# Designing a minibinder against a Vibrio quinol monooxygenase

A lysine stands out on a largely helical patch of our target, quinol monooxygenase from Vibrio: a positive charge among acidic and hydrophobic side chains. An 89-residue minibinder meets this patch with its strands and loops.

Target sequence: MIHLTATFHAQPGKEQELKEVLTRALEPTRNEEGCVRYQLFQDKDNACHFVFQEQFKDQQAFELHGKTEHFALLISQIDNLLECEPKLVFFDEL

Starting binder: GEPEPLDYELRLLRPSEDRIALHLAVDYRDAAGEERASSIVIIIDRATGEVLKARFLVPDPRALFDPKEGRPVEVPEEDLEAFARRLLQ

In silico complex, binder last:
Amino acid sequence: MIHLTATFHAQPGKEQELKEVLTRALEPTRNEEGCVRYQLFQDKDNACHFVFQEQFKDQQAFELHGKTEHFALLISQIDNLLECEPKLVFFDEL
Amino acid sequence: GEPEPLDYELRLLRPSEDRIALHLAVDYRDAAGEERASSIVIIIDRATGEVLKARFLVPDPRALFDPKEGRPVEVPEEDLEAFARRLLQ
């Protein structure tokens, strides 16, 4: 089981566009056989701050996710919307 | 075993009106015999053809497919844009 968060920060003024692009990734990712959880959250106190909470069955499922066309499109669309590099953190479940 | 390519795909994407993106995805078998995947996206200014950005899409992208070598090669992240420009030549 692969557990991670992915954090994205929009440039000021780009938060609505980033929200729309990130939201469009939800259904295609959730349709991946190996996707267990894929949730997107927007910070209540900072509209530019977004976090995915993600869970995949195993490393192969996560690599297949990273190879998908819909993920490549997402990453290519957000490149000019971000204030800084995305941050991924991987977790062990206690 | 030796790392070897199993399959590759190159896709053209249009993320915006003024940019295109090339998505290179490779399935390969690593030295331990495990099937692995490697993927990058290359973002290009449509009007000029300039590479604007190259990104790994797999969190541990130790190998990228090099069509001139016919196999995965290790490309450090700092060299990824130069690698992408070479592929487009």
């Amino acid at each position: 089981m692969i557990h991670l968060t992915a954090t994205f920060h929009a440039q000021p003024g780009k938060e609505q566009e980033l929200k729309e692009v990130l939201t469009r990734a939800l259904e295609p990712t959730r349709n991946e056989e190996g996707c267990v959880r894929y949730q997107l959250f927007q910070d209540k106190d900072n509209a530019c701050h977004f976090v995915f909470q993600e869970q995949f069955k195993d490393q192969q499922a996560f690599e297949l996710h990273g190879k998908t066309e819909h993920f490549a499109l997402l990453i290519s669309q957000i490149d000019n919307l971000l204030e800084c590099e995305p941050k991924l953190v991987f977790f062990d479940e206690l | 075993g030796e790392p070897e390519p199993l399959d590759y795909e190159l896709r053209l994407l249009r993320p915006s009106e003024d940019r295109i993106a090339l998505h290179l995805a490779v399935d390969y078998r690593d030295a331990a015999g495990e099937e692995r995947a490697s993927s990058i996206v290359i973002i290009i200014d449509r009007a000029t053809g300039e590479v604007l950005k190259a990104r790994f899409l797999v969190p541990d992208p130790r190998a990228l497919f090099d069509p001139k070598e016919g196999r995965p090669v290790e490309v450090p992240e700092e060299d990824l844009e130069a690698f992408a420009r070479r592929l487009l030549q």

That lysine, target Lys67, begins in a salt bridge with binder Asp27. All structures and outcomes here come from computing and comparing models, and none is measured. Each round makes substitutions in the reference, meaning the best binder so far.

## 1. Position 43

Problem: Can the Ile43 to Tyr variant out-bind the reference?

Solution: No, it is predicted to fall short. On strand 3, isoleucine rests against target Ser76 and Asp79. Tyrosine keeps both and hydrogen-bonds to the backbone of target Ile75, but binder Leu13 and Pro15 lose some contacts. The larger ring may unsettle neighboring packing.

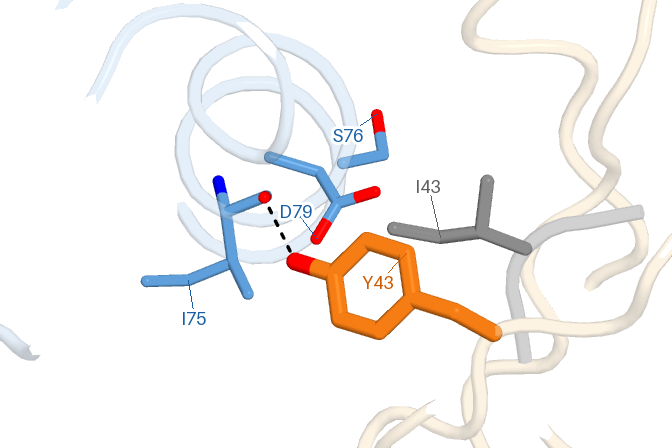
Ile43 (gray) to Tyr (orange), with target Ile75, Ser76 and Asp79 in blue. Dashes in these pictures mark polar contacts in a single prediction; only those that persist from model to model count as bonds in the text.

## 2. Positions 25 and 57

Problem: Judge Ala25 to Lys with Leu57 to Phe: does binding drop?

Solution: Yes, predicted binding drops. Position 25, on strand 2, still touches target Lys67, now with a potentially repulsive charge. Loop residue 57 keeps target Phe71 but loses Ala72 and Ile75. This round cannot separate the two effects.

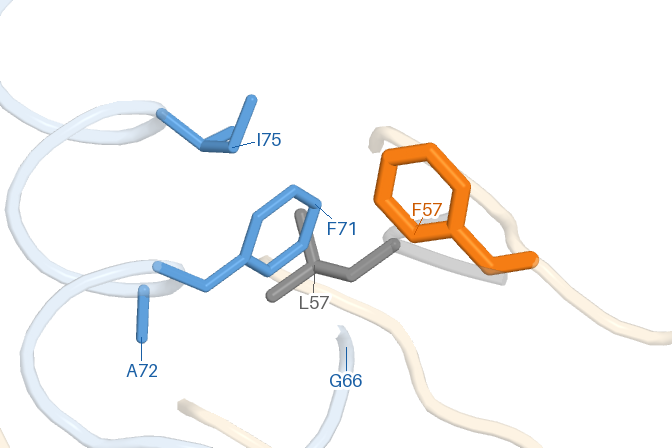
Leu57 to Phe, with target Phe71, Ala72 and Ile75.

## 3. Position 37

Problem: Can Ala37 to Arg be regarded as beneficial for engaging the target?

Solution: No, it is predicted to be severely detrimental. This strand 3 alanine nestles against target Glu63 and hydrogen-bonds to it through its own backbone. With arginine, no reliable complex emerges, perhaps because so close an approach leaves little room.

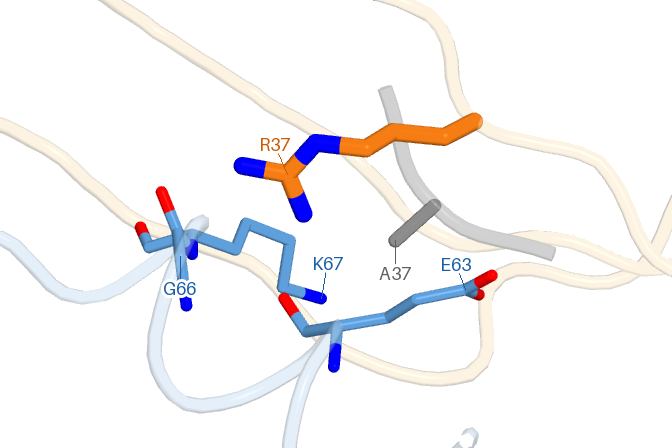
Ala37 to Arg, overlaid on the earlier pose, with target Glu63, Gly66 and Lys67.

## 4. Position 23

Problem: Can the His23 to Asn variant out-bind the reference?

Solution: Yes, in the model it can, and it becomes the reference. This strand 2 position stays against target Ala72 but gives up its hydrogen bond to the backbone of target Lys67. The contacts do not explain the gain.

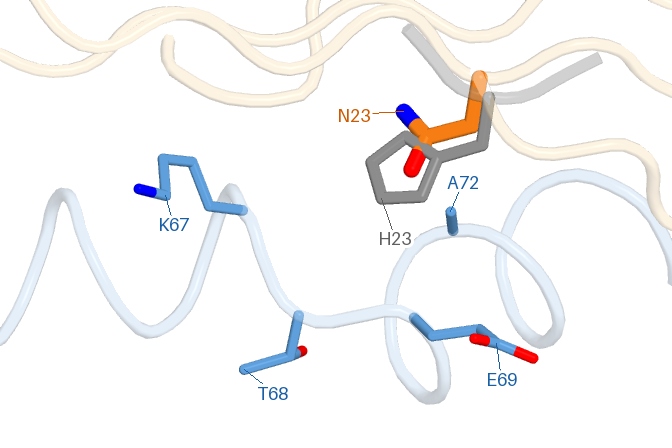
His23 to Asn, with target Lys67 and Ala72.

## 5. Position 57

Problem: Judge Leu57 to Phe alone: does binding drop?

Solution: No, predicted binding climbs, and Phe57 joins Asn23 in the reference. The ring retains target Phe71 and Ile75 while yielding target Ala72 to binder Val41, and binder Arg55 now reaches target Ile75. An aromatic group seems to suit this hydrophobic patch, which casts suspicion on binder Lys25 in round 2.

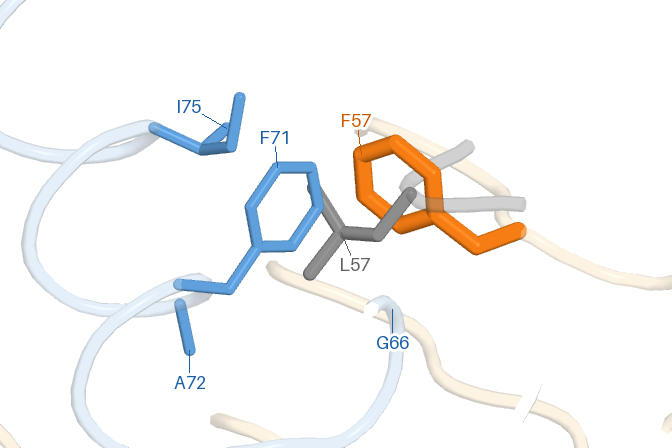
Leu57 to Phe, beside target Phe71, Ala72 and Ile75.

## 6. Positions 38 and 41

Problem: Can Ser38 to Gln with Val41 to Arg be considered beneficial?

Solution: No, the pair is computed to be highly detrimental. On strand 3, Ser38 only grazes target Lys67, while Val41 lies against target Ala72. The variant cannot be placed with confidence. Burying arginine's charge could be responsible, but neither substitution is tested alone.

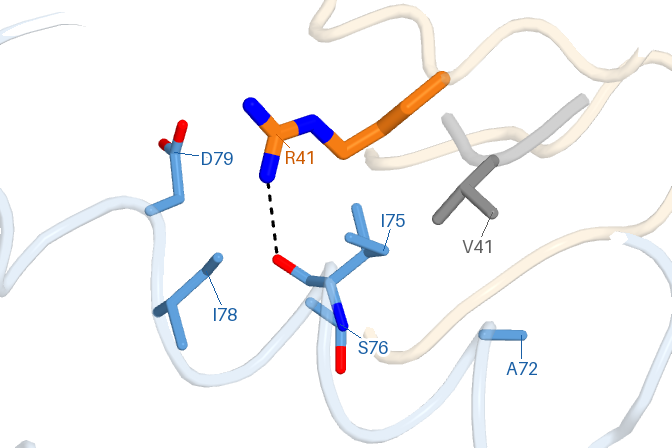
Val41 to Arg, with target Ala72, Ile75 and Ser76.

## 7. Position 25

Problem: Can the Ala25 to Arg variant out-bind the reference?

Solution: No, its predicted binding falls far short. Like alanine, arginine touches target Lys67, but it brings positive charges together, and binder Ala37 loses its hold on target Glu63. Repulsion is a plausible cause, consistent with round 2.

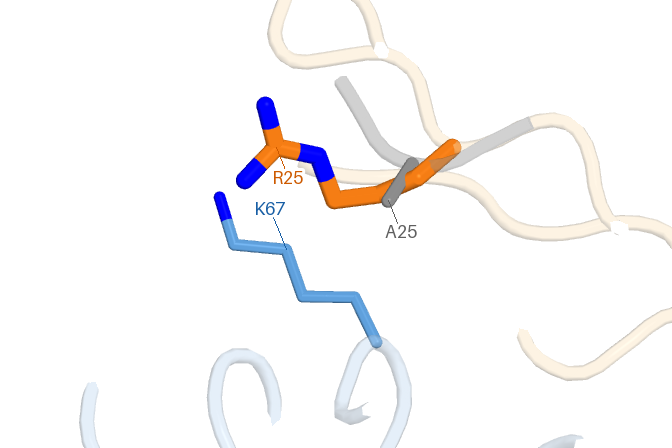
Ala25 to Arg, with target Lys67.

## 8. Position 13

Problem: Judge Leu13 to Met: does binding drop?

Solution: No, modelled binding holds steady, and Leu13 stays. This strand 1 position keeps target Ala72 and trades Glu69 for Leu73. One medium-sized hydrophobic side chain apparently serves as well as the other.

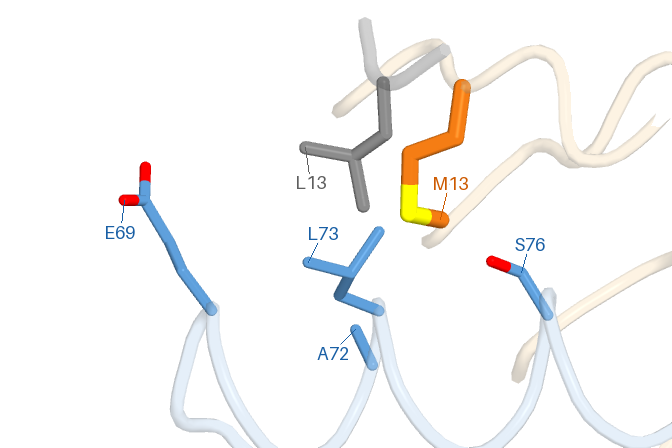
Leu13 to Met, with target Glu69, Ala72 and Leu73.

## 9. Positions 13 and 39

Problem: Can Leu13 to Tyr with Ser39 to Thr be regarded as beneficial?

Solution: No, the prediction is strongly detrimental. Tyrosine adds target Leu73 to leucine's contacts, while position 39, on strand 3, moves from target Lys67 to Gly66. Binder Arg11 and Val41 lose their packing against target Glu69 and Ala72, respectively. Extra bulk at either position might disturb the fit.

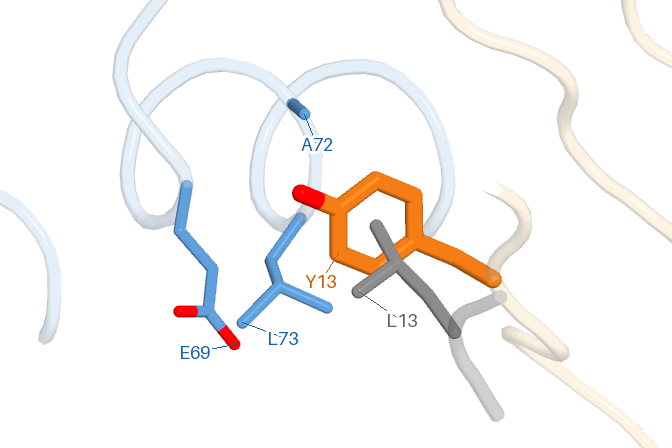
Leu13 to Tyr, with target Glu69, Ala72 and Leu73.

## 10. Position 21

Problem: Can the Ala21 to Ile variant out-bind the reference?

Solution: No, it is expected to fall far short. On strand 2, alanine just brushes target Ser76, whereas isoleucine presses against it. Binder Pro15 loses that same serine and binder Leu13 loses target Ala72, suggesting that the branched side chain props the surfaces apart.

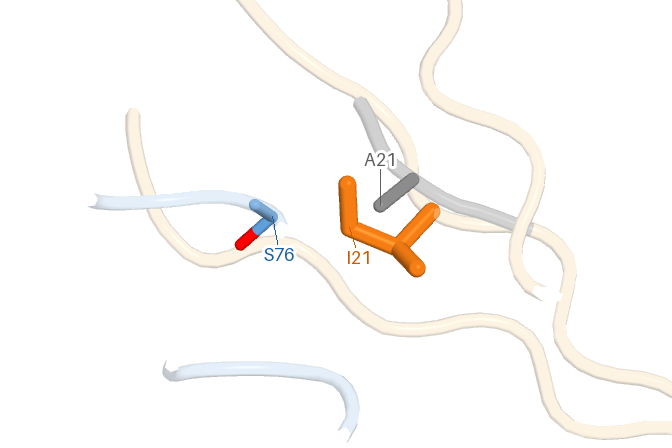
Ala21 to Ile, with target Ser76.

## 11. Position 11

Problem: Judge Arg11 to Asp: does binding drop?

Solution: Yes, computed binding drops. From strand 1, arginine hydrogen-bonds to the backbone of target Lys67 and leans on Glu69. Aspartate makes no lasting contact, probably being too short and poorly matched to the nearby acid.

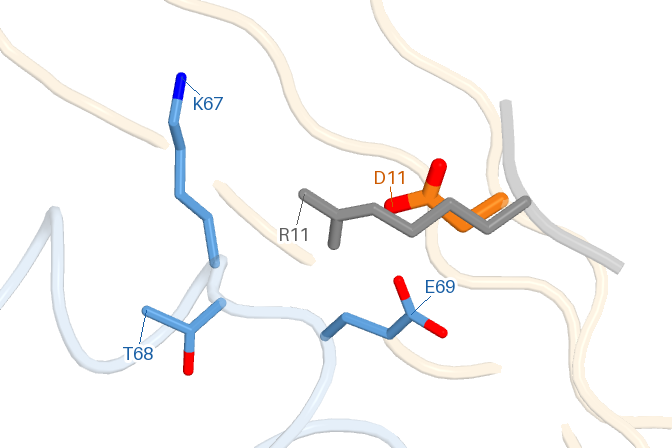
Arg11 to Asp, with target Lys67, Thr68 and Glu69.

## 12. Position 36

Problem: Can Arg36 to Tyr be considered beneficial?

Solution: No, it is markedly detrimental in the model. This strand 3 arginine forms a salt bridge with target Glu63, which the neutral tyrosine scarcely reaches. Losing the charge pair is the likely cost.

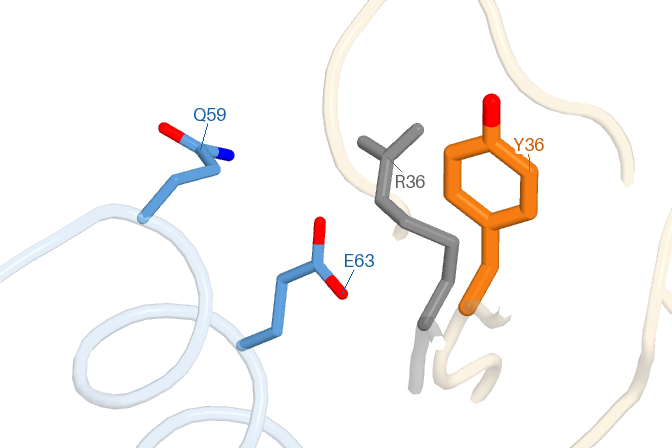
Arg36 to Tyr, with target Gln59 and Glu63.

## 13. Position 53

Problem: Can the Lys53 to Phe variant out-bind the reference?

Solution: No, it is predicted to fall far short. On strand 4, lysine lies along target Asp79 and forms a salt bridge with Glu85. Phenylalanine meets target Ile75 instead, and the binder shifts, losing packing at target Glu69. The bridge may help hold the binder in register.

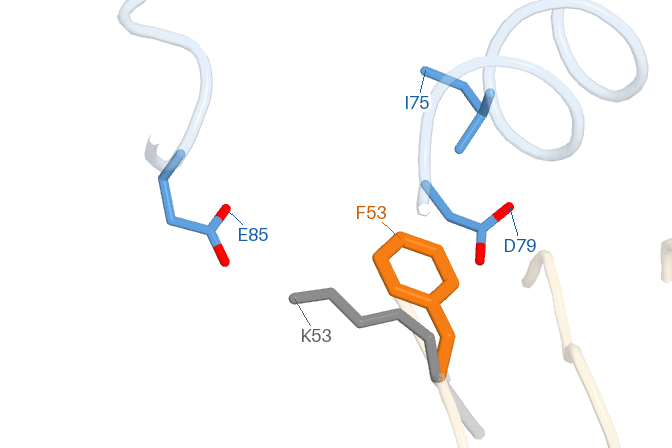
Lys53 to Phe, with target Ile75, Asp79 and Glu85.

## 14. Position 55

Problem: Judge Arg55 to His: does binding drop?

Solution: No, predicted binding holds steady, and Arg55 stays. This strand 4 position keeps target Ile75 and exchanges a salt bridge with target Glu85 for a hydrogen bond to Asp79, which may compensate.

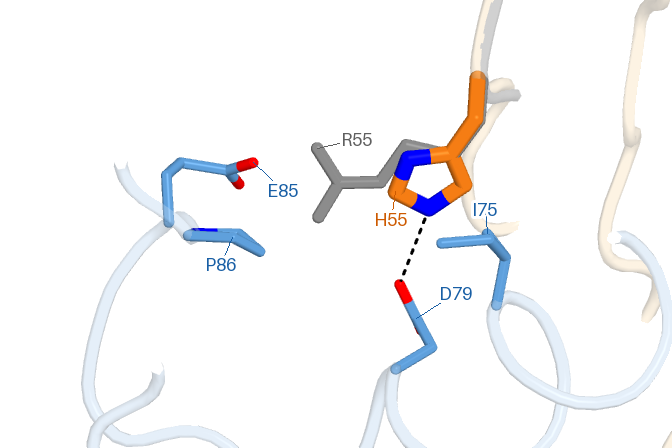
Arg55 to His, with target Ile75, Asp79 and Glu85.

## 15. Position 43

Problem: Can Ile43 to Thr be regarded as beneficial?

Solution: No, it is computed to be inconsequential, so Ile43 remains. Threonine largely lets go of target Ser76 and Asp79, but binder Val41 and Arg55 pick them up. Together with round 1, this suggests that shrinking is tolerated better than enlarging here.

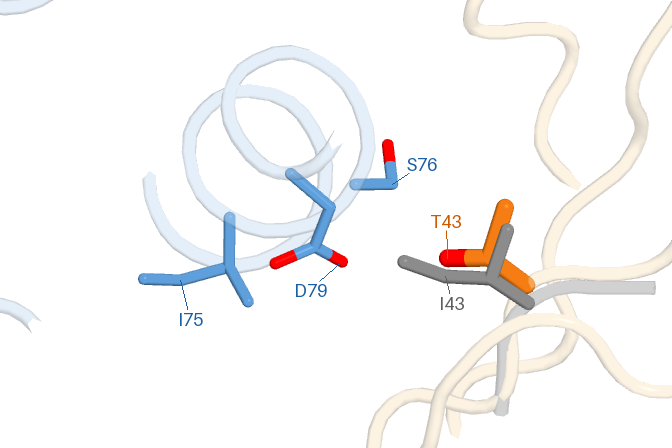
Ile43 to Thr, with target Ile75, Ser76 and Asp79.

## 16. Positions 23 and 58

Problem: Can the variant pairing Asn23 to His with Val58 to Thr out-bind the reference?

Solution: Yes, it is predicted to, and both substitutions carry forward. Histidine keeps target Ala72, adds Lys67 and hydrogen-bonds to the Gly66 backbone. Loop residue 58, previously without a stable partner, skims target Phe62 and Phe90, while binder Phe57 gains target Leu88. Neither substitution earns sole credit, especially as removing histidine helps in round 4.

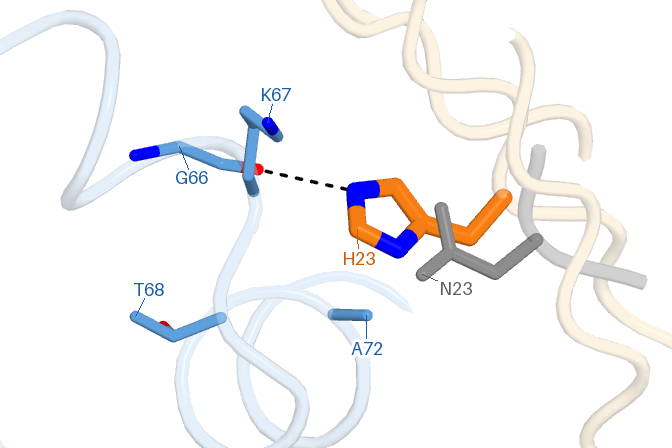
Asn23 to His, with target Gly66, Lys67 and Ala72.

## 17. Positions 37 and 57

Problem: Judge Ala37 to Lys with Phe57 to Ile: does binding drop?

Solution: Yes, predicted binding drops steeply. In the reference, Ala37 fits against target Glu63 and Lys67, and Phe57 against target Ile75, Pro86 and Leu88. The variant yields no trustworthy arrangement. Lysine echoes the long, charged side chain of round 3, though losing the ring may also matter.

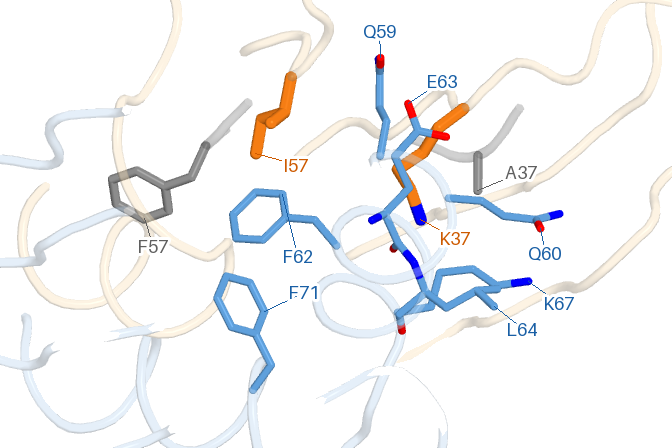
Ala37 to Lys and Phe57 to Ile, overlaid on the earlier pose, with target Phe62, Glu63, Lys67 and Phe71.

## What this target wants

The best design comes from round 16 and is predicted to bind far better than the start, with a confidently modelled interface. With His23 restored, its net substitutions are Leu57 to Phe and Val58 to Thr.

Final binder: GEPEPLDYELRLLRPSEDRIALHLAVDYRDAAGEERASSIVIIIDRATGEVLKARFFTPDPRALFDPKEGRPVEVPEEDLEAFARRLLQ

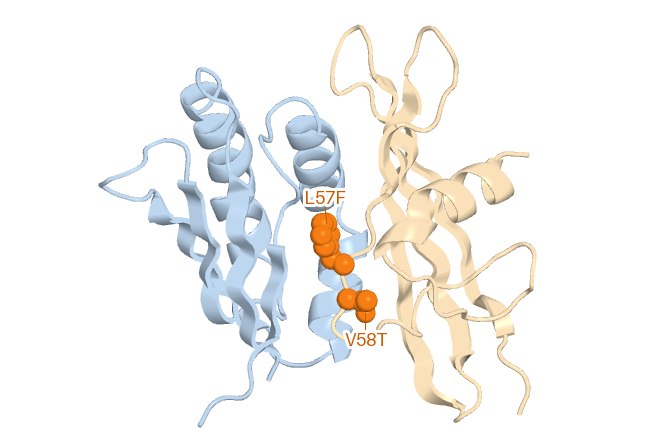
The final complex, with the target pale blue, the binder pale orange, and binder Phe57 and Thr58 as orange spheres.

The predictions favor an aromatic ring at binder position 57, against target Ile75, Pro86 and Leu88, with binder Pro59 covering target Phe62 and Phe90. They favor long, positive side chains toward the target's acids: Arg11 by Glu69, Arg36 with Glu63, and Lys53 with Glu85. Binder His23 is favored in combination with Thr58, while Met13, Thr43 and His55 are each tolerated.

They also favor keeping alanine at binder positions 21, 25 and 37, where space appears tight. They argue against tyrosine at binder position 43, a positive charge at 25 facing target Lys67, and trading the salt bridges at 36 or 53 for aromatic rings.